The target is a single-strand binding protein family protein from Facklamia, or possibly one domain of it. The site combines a strand and its adjoining loop, a short helix with exposed hydrophobic side chains, and the C-terminal helix and tail.

Target sequence: MSEKFQYKGQVSYQKIIKASDPTLVLFKLKLIDHPLNPTNLIGKEFTALIARKALTFMFEVIIGDYILIYGHFNAKNQFITEKYLIEKRMPRSYEKIIKQLPPHKNL

The starting design was a helical minibinder of 85 residues: SLIEALERLFDLLERGDYSAVRSLLKSASPRDREFLEPFLRIYLNAYNILKNNGPPFYSRASIRAFLRLMRRRARRQVRRRRRRQ

Predicted structure:
């Protein structure tokens, strides 16, 4: 049975790194000062992966949100997120996304 | 309706008609824009990784396949929206 860990932080990075089925998302948390977090990692970016519920995660979570994550480390010492809870939501805005659209389709 | 707007968004993204995507979002109510925005954000994220990897990953087939995944997840998000009403 793999050991489980929990971390709390503010999302500082979020990207799809594999746009397939299943989708793979890499995200980073700036860990907050909290008893769940290792003291030596407070204030640093913690890198995590999510595959199960990756699209739901991308839908529900944006950079700036505060979340709790629960999961395990794989054999490559990468953190695999099994569950998450959004603790504080930041405002959403569509205008930044519209500006990121390509001017036209290249295909 | 919201479902119609969502299906139109996916159709426009599949065709790459981004001027029509901009118009769709600008004409939508603030509440509908808030619901549609995450799908556009997810699409752009996937589009960028596919493009950066280049062919064969950057193709109409790959984009269409990813949009199918998004359409499946959209049903869950529509149901969640209805429960809040």
């Amino acid at each position: 049975m793999s050991e489980k860990f929990q971390y709390k932080g503010q999302v500082s990075y979020q990207k799809i790194i594999k746009a397939s089925d299943p989708t793979l998302v890499l995200f980073k948390l700036k860990l907050i000062d909290h008893p769940l977090n290792p003291t030596n990692l407070i204030g640093k970016e913690f890198t995590a992966l999510i595959a199960r519920k990756a699209l739901t995660f991308m839908f529900e979570v944006i950079i700036g949100d505060y979340i709790l994550i629960y999961g395990h480390f794989n054999a490559k010492n990468q953190f695999i997120t099994e569950k998450y809870l959004i603790e504080k939501r930041m405002p959403r805005s569509y205008e930044k996304i519209i500006k990121q659209l390509p001017p036209h389709k290249n295909l | 309706s919201l479902i119609e707007a969502l299906e139109r968004l996916f159709d426009l993204l599949e065709r790459g008609d981004y001027s029509a995507v901009r118009s769709l979002l600008k004409s939508a109510s603030p509440r509908d824009r808030e619901f549609l925005e995450p799908f556009l954000r997810i699409y752009l994220n996937a589009y960028n990784i596919l493009k950066n990897n280049g062919p064969p990953f950057y193709s109409r087939a790959s984009i269409r396949a990813f949009l199918r995944l998004m359409r499946r997840r959209a049903r869950r998000q529509v149901r969640r929206r209805r429960r809040r009403q």

All the structures and binding outcomes here came from computational prediction, and none was measured. Mutations are always in the binder, and the residues they touch are the target's unless stated otherwise.

The first design made Q77L in helix 4, where the glutamine lay against target F59. This variant was predicted to bind far more strongly than the start and became the current lead. Leucine kept the contact, and binder F66 picked up T23. A nonpolar side chain probably suited the aromatic ring better than an amide that prefers water.

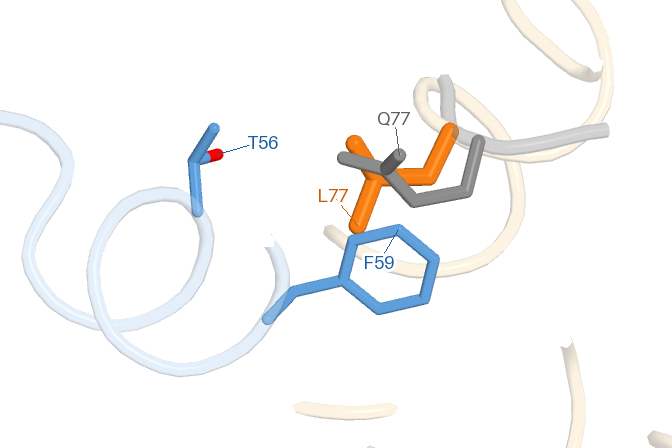
Q77L near target T56 and F59, with the old side chain gray, the new one orange and target residues blue. In every panel, a dashed line is a polar contact in that particular model; the text goes by what most predictions agree on, which may be fewer bonds.

M70F, also in helix 4, replaced a methionine that only grazed L55. In the model it strongly disfavored binding. The ring did pack against L55, but binder Y18, F35 and E37 lost contacts elsewhere, so the rigid bulk may have changed how the helices sat.

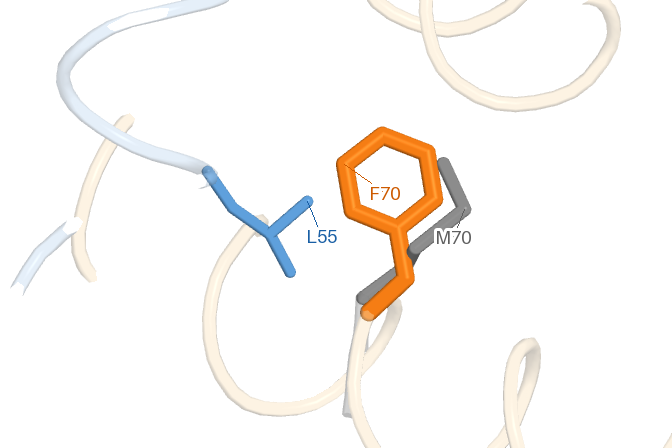
M70F beside target L55.

E37M changed a helix 3 glutamate that rested on Y94 and I97. Predicted affinity was higher, making this the current lead. Methionine kept both contacts and added I98, while binder P38 gained Y94 and binder L25 and R33 lost contacts. It likely helped to take a charge off this hydrophobic patch.

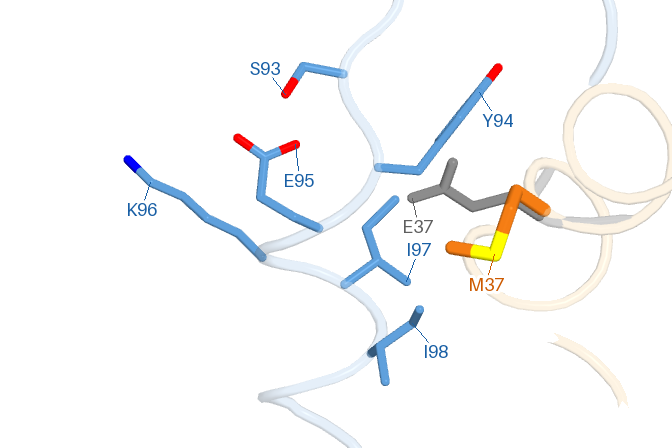
E37M against the target segment containing Y94, I97 and I98.

S19D altered a helix 2 serine with no consistent target contact. Binding was expected to be on par with the current lead, so it was not kept. The aspartate merely brushed H104, apparently too peripheral to matter.

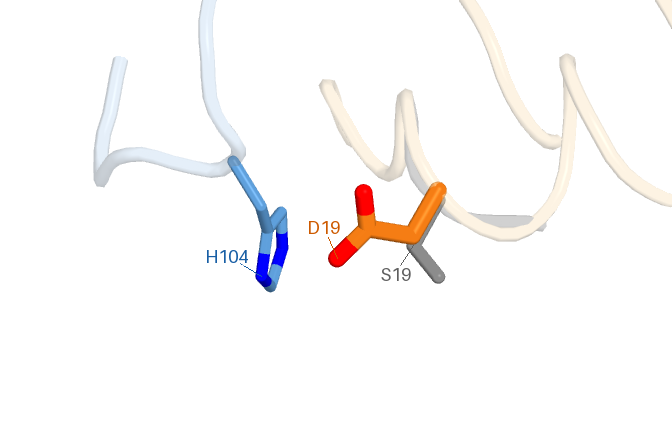
S19D near target H104.

The next design paired E34Y in helix 3 with R73F in helix 4. The glutamate had skimmed Y94, and the arginine had touched L55 and hydrogen-bonded to T56. Together they had a neutral influence on modelled binding and were dropped. Y34 packed against R92 and Y94, and F73 against L55, T56 and F59. Losing the T56 hydrogen bond and binder R80's salt bridge to E60 may have offset those gains.

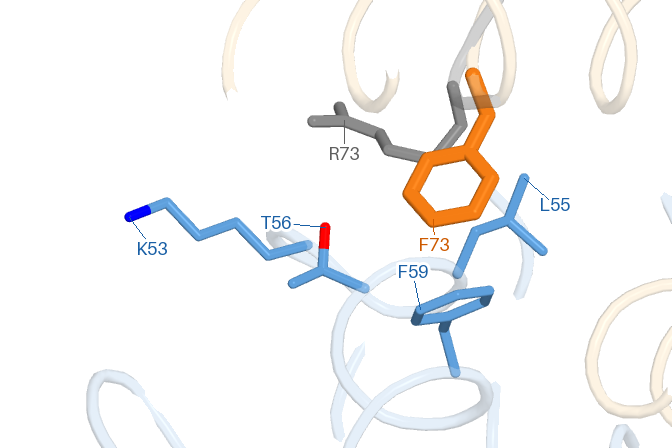
R73F among target L55, T56 and F59.

L69M and R73K came together in helix 4, where the leucine rested on D21 and the arginine met L55 and T56. Computed affinity was lower than the current lead's. Lysine preserved arginine's contacts and methionine added S20, but binder R72 lost its salt bridge to D21. That loss could explain the drop, though neither mutation can be singled out.

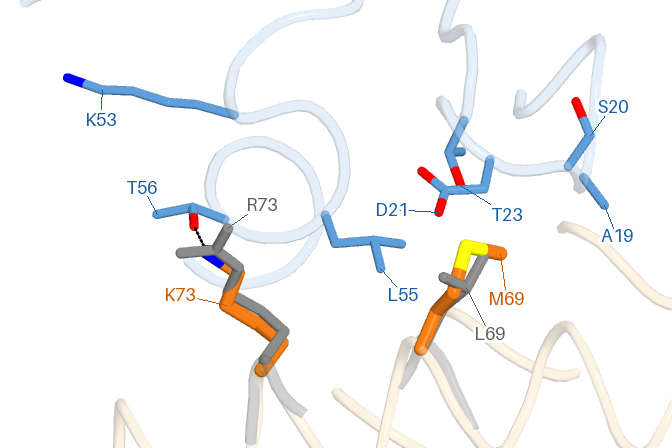
L69M and R73K near target S20, D21, L55 and T56.

L44Y enlarged a helix 3 leucine that touched Q100. The variant was predicted to bind more weakly. Tyrosine reached L101, P102 and L107, while binder Y18 and R22 both lost L101. The ring seemed to displace existing packing against the tail.

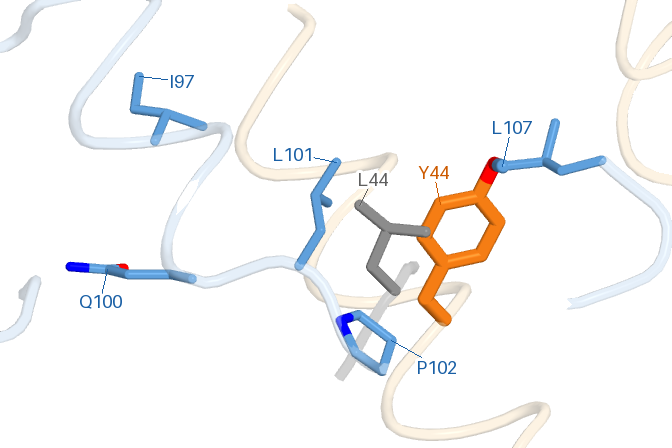
L44Y among target Q100, L101, P102 and L107.

L50A trimmed a helix 3 leucine lying on A19. Its predicted effect on binding was neutral, and the current lead stayed. Alanine made no lasting contact, but binder N45 gained hydrogen bonds to Q14 and K15. Either the leucine contributed little or these changes compensated.

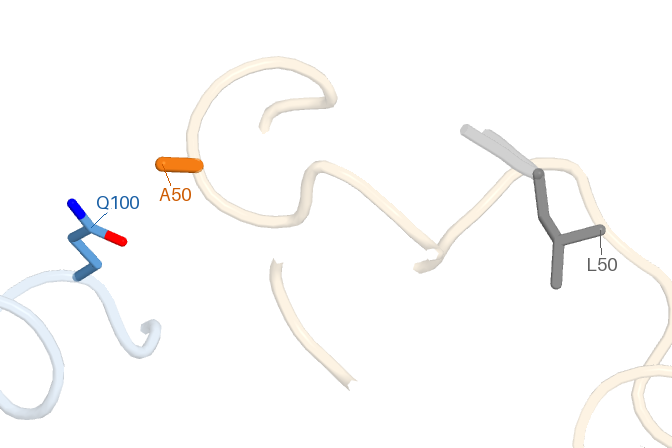
L50A with target Q100, the old binder overlaid on the new pose.

N45D put a charge on a helix 3 asparagine that touched K15, I16 and M58 and hydrogen-bonded to the I16 backbone. Modelled affinity fell. Aspartate kept that bond and formed a salt bridge with K15, but lost M58, and binder R72 lost its bridge to D21. The new ion pair perhaps failed to repay the cost of partly burying a carboxylate.

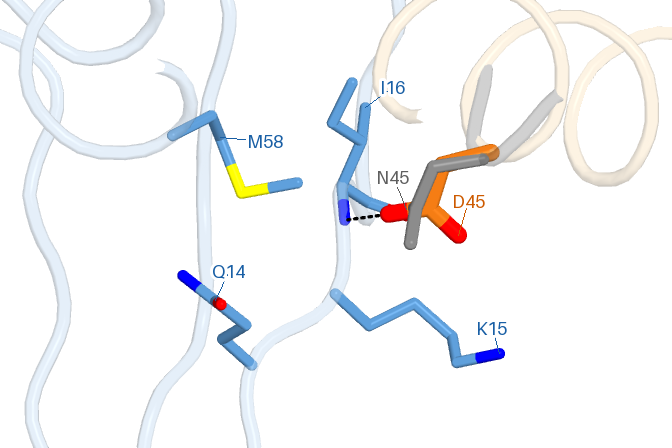
N45D near target K15, I16 and M58.

F66V and L69F shifted the bulk along helix 4, where F66 had covered A19, T23 and L55, and L69 had touched D21. Predicted binding was far weaker, with no reliable pose to inspect. Valine may have left a gap or the new ring may have crowded the loop, but the pair could not be separated.

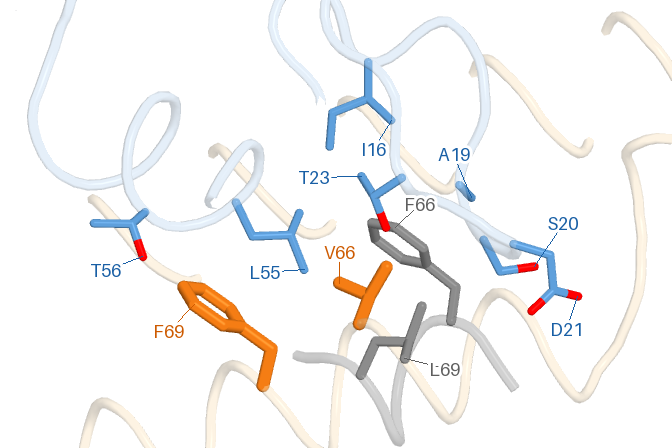
F66V and L69F near target A19, D21, T23 and L55.

R41F and R80S replaced two arginines. R41, in helix 3, had hydrogen-bonded to Q14 and the M58 backbone and lain against I97, while R80, in helix 4, had paired with E60. The combination strongly disfavored binding in the model, which could not place the binder with confidence. Neither replacement could reproduce arginine's long polar reach.

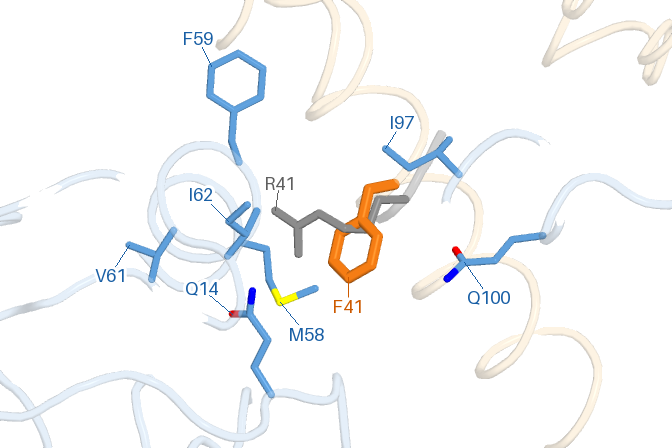
R41F near target Q14, M58 and I97.

R41S then changed that same Q14, M58 and I97 contact alone, leaving binder R80 intact. Computed affinity was again far lower, and the pose uncertain. Losing R41 was therefore enough by itself, probably because a short hydroxyl cannot span those partners.

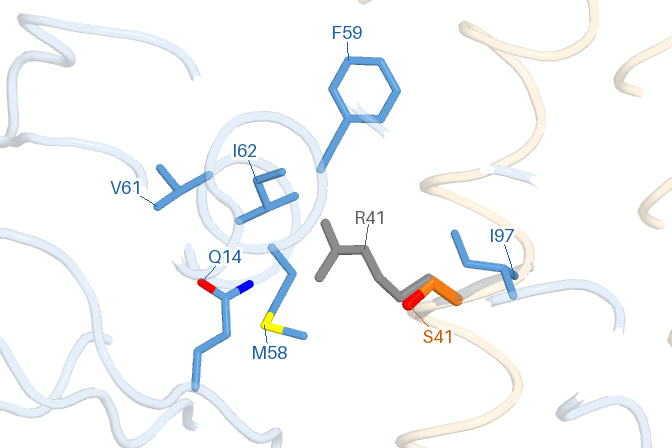
R41S near target Q14, M58 and I97.

P38D replaced a helix 3 proline touching F59 and Y94. This variant was expected to bind far more weakly. The pose shifted, aspartate only grazed R89, and binder F35 and F39 came off F59. A charge was presumably unwelcome between two aromatic rings, though removing proline may also have altered the helix.

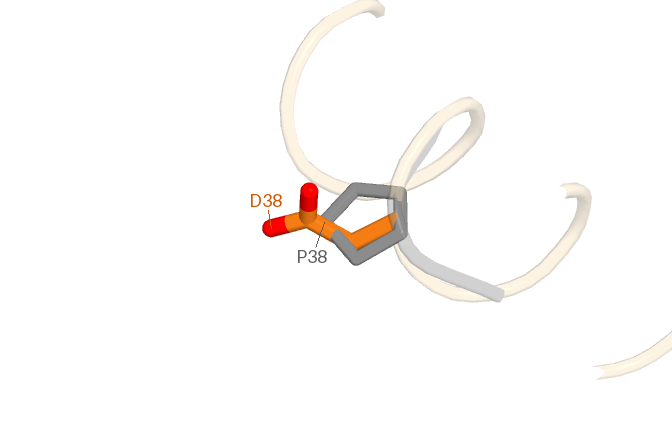
P38D, with the old binder overlaid on the new pose and no target residue close enough to draw.

F66W enlarged the helix 4 ring that covered A19, T23 and L55. It was predicted to harm binding severely, and no dependable pose emerged. With the earlier valine-containing design, this suggested a space fitted closely to phenylalanine.

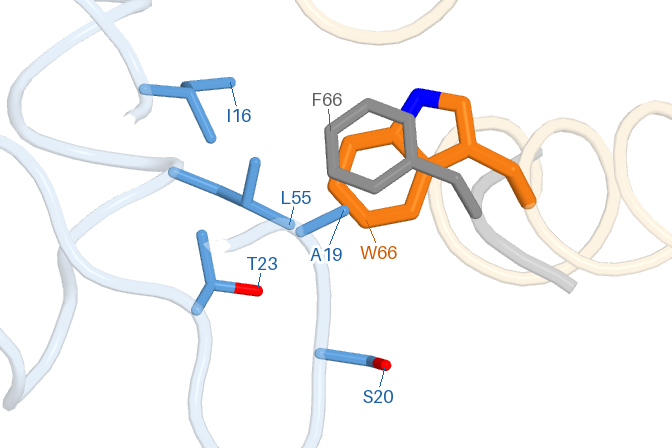
F66W near target A19, T23 and L55.

E34I and A46W changed two helix 3 residues with only slight contacts, the glutamate to Y94 and the alanine to I16 and A19. Modelled affinity was far lower, without a trustworthy pose. Since position 34 had accepted tyrosine in another pair, crowding by tryptophan was the likelier cause, but it was not tested alone.

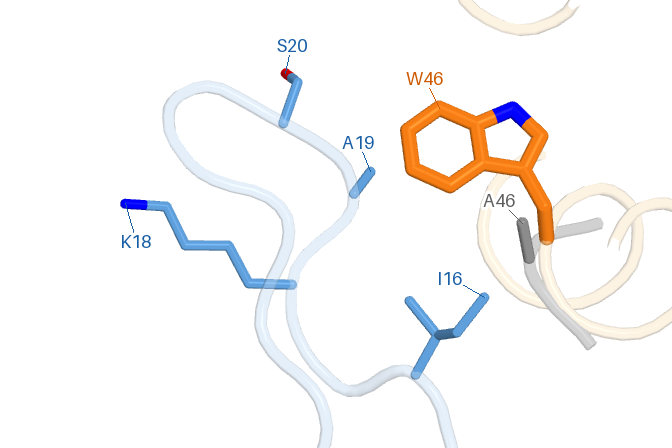
A46W beside target I16, K18, A19 and S20.

I49Q and R73T replaced a helix 3 isoleucine resting on I17 and the helix 4 arginine that met L55 and T56. The variant was predicted to bind more strongly and became the current lead. Glutamine hydrogen-bonded to the backbone of I17 and A19 and packed against I17 and K18. Threonine kept L55 but gave up the T56 bond. Satisfying exposed backbone groups was a plausible gain, although the credit belongs to the pair.

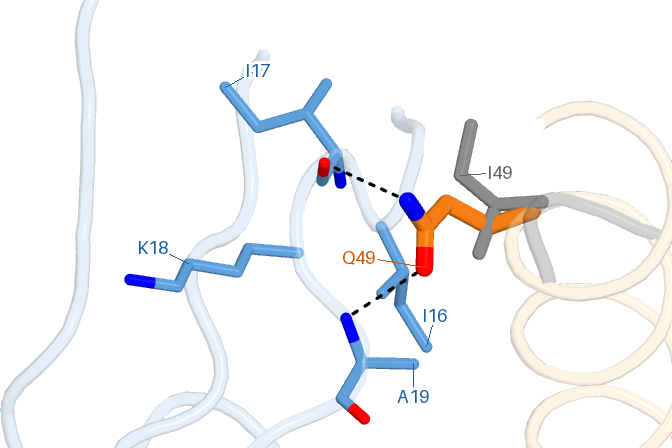
I49Q beside target I17, K18 and A19.

That design was the best overall. It carried Q77L, E37M, I49Q and R73T, and was predicted to bind far better than the start, with a confidently modelled interface.

Final sequence: SLIEALERLFDLLERGDYSAVRSLLKSASPRDREFLMPFLRIYLNAYNQLKNNGPPFYSRASIRAFLRLMRRTARRLVRRRRRRQ

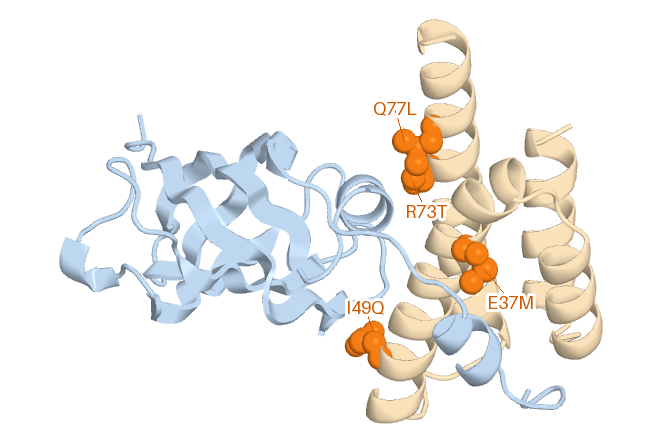
The final complex, target pale blue and binder pale orange, with the changed side chains as orange spheres.

For this target, the predictions favored nonpolar side chains against the hydrophobic patches: binder L77 and P38 on target F59, and binder M37 on target Y94, I97 and I98. They favored phenylalanine at binder 66 over target A19, T23 and L55, and leucine over tyrosine at binder 44 beside the tail. Polar groups did best where they could meet target backbone, as with binder R41, N45 and probably Q49. Binder positions 19 and 50 looked tolerant, and 34 and 73 possibly so. The predictions argued against replacing R41, putting aspartate at 38 or 45, and fitting larger rings at 44, 66, 70 and probably 46, even where a new side chain gained contacts of its own.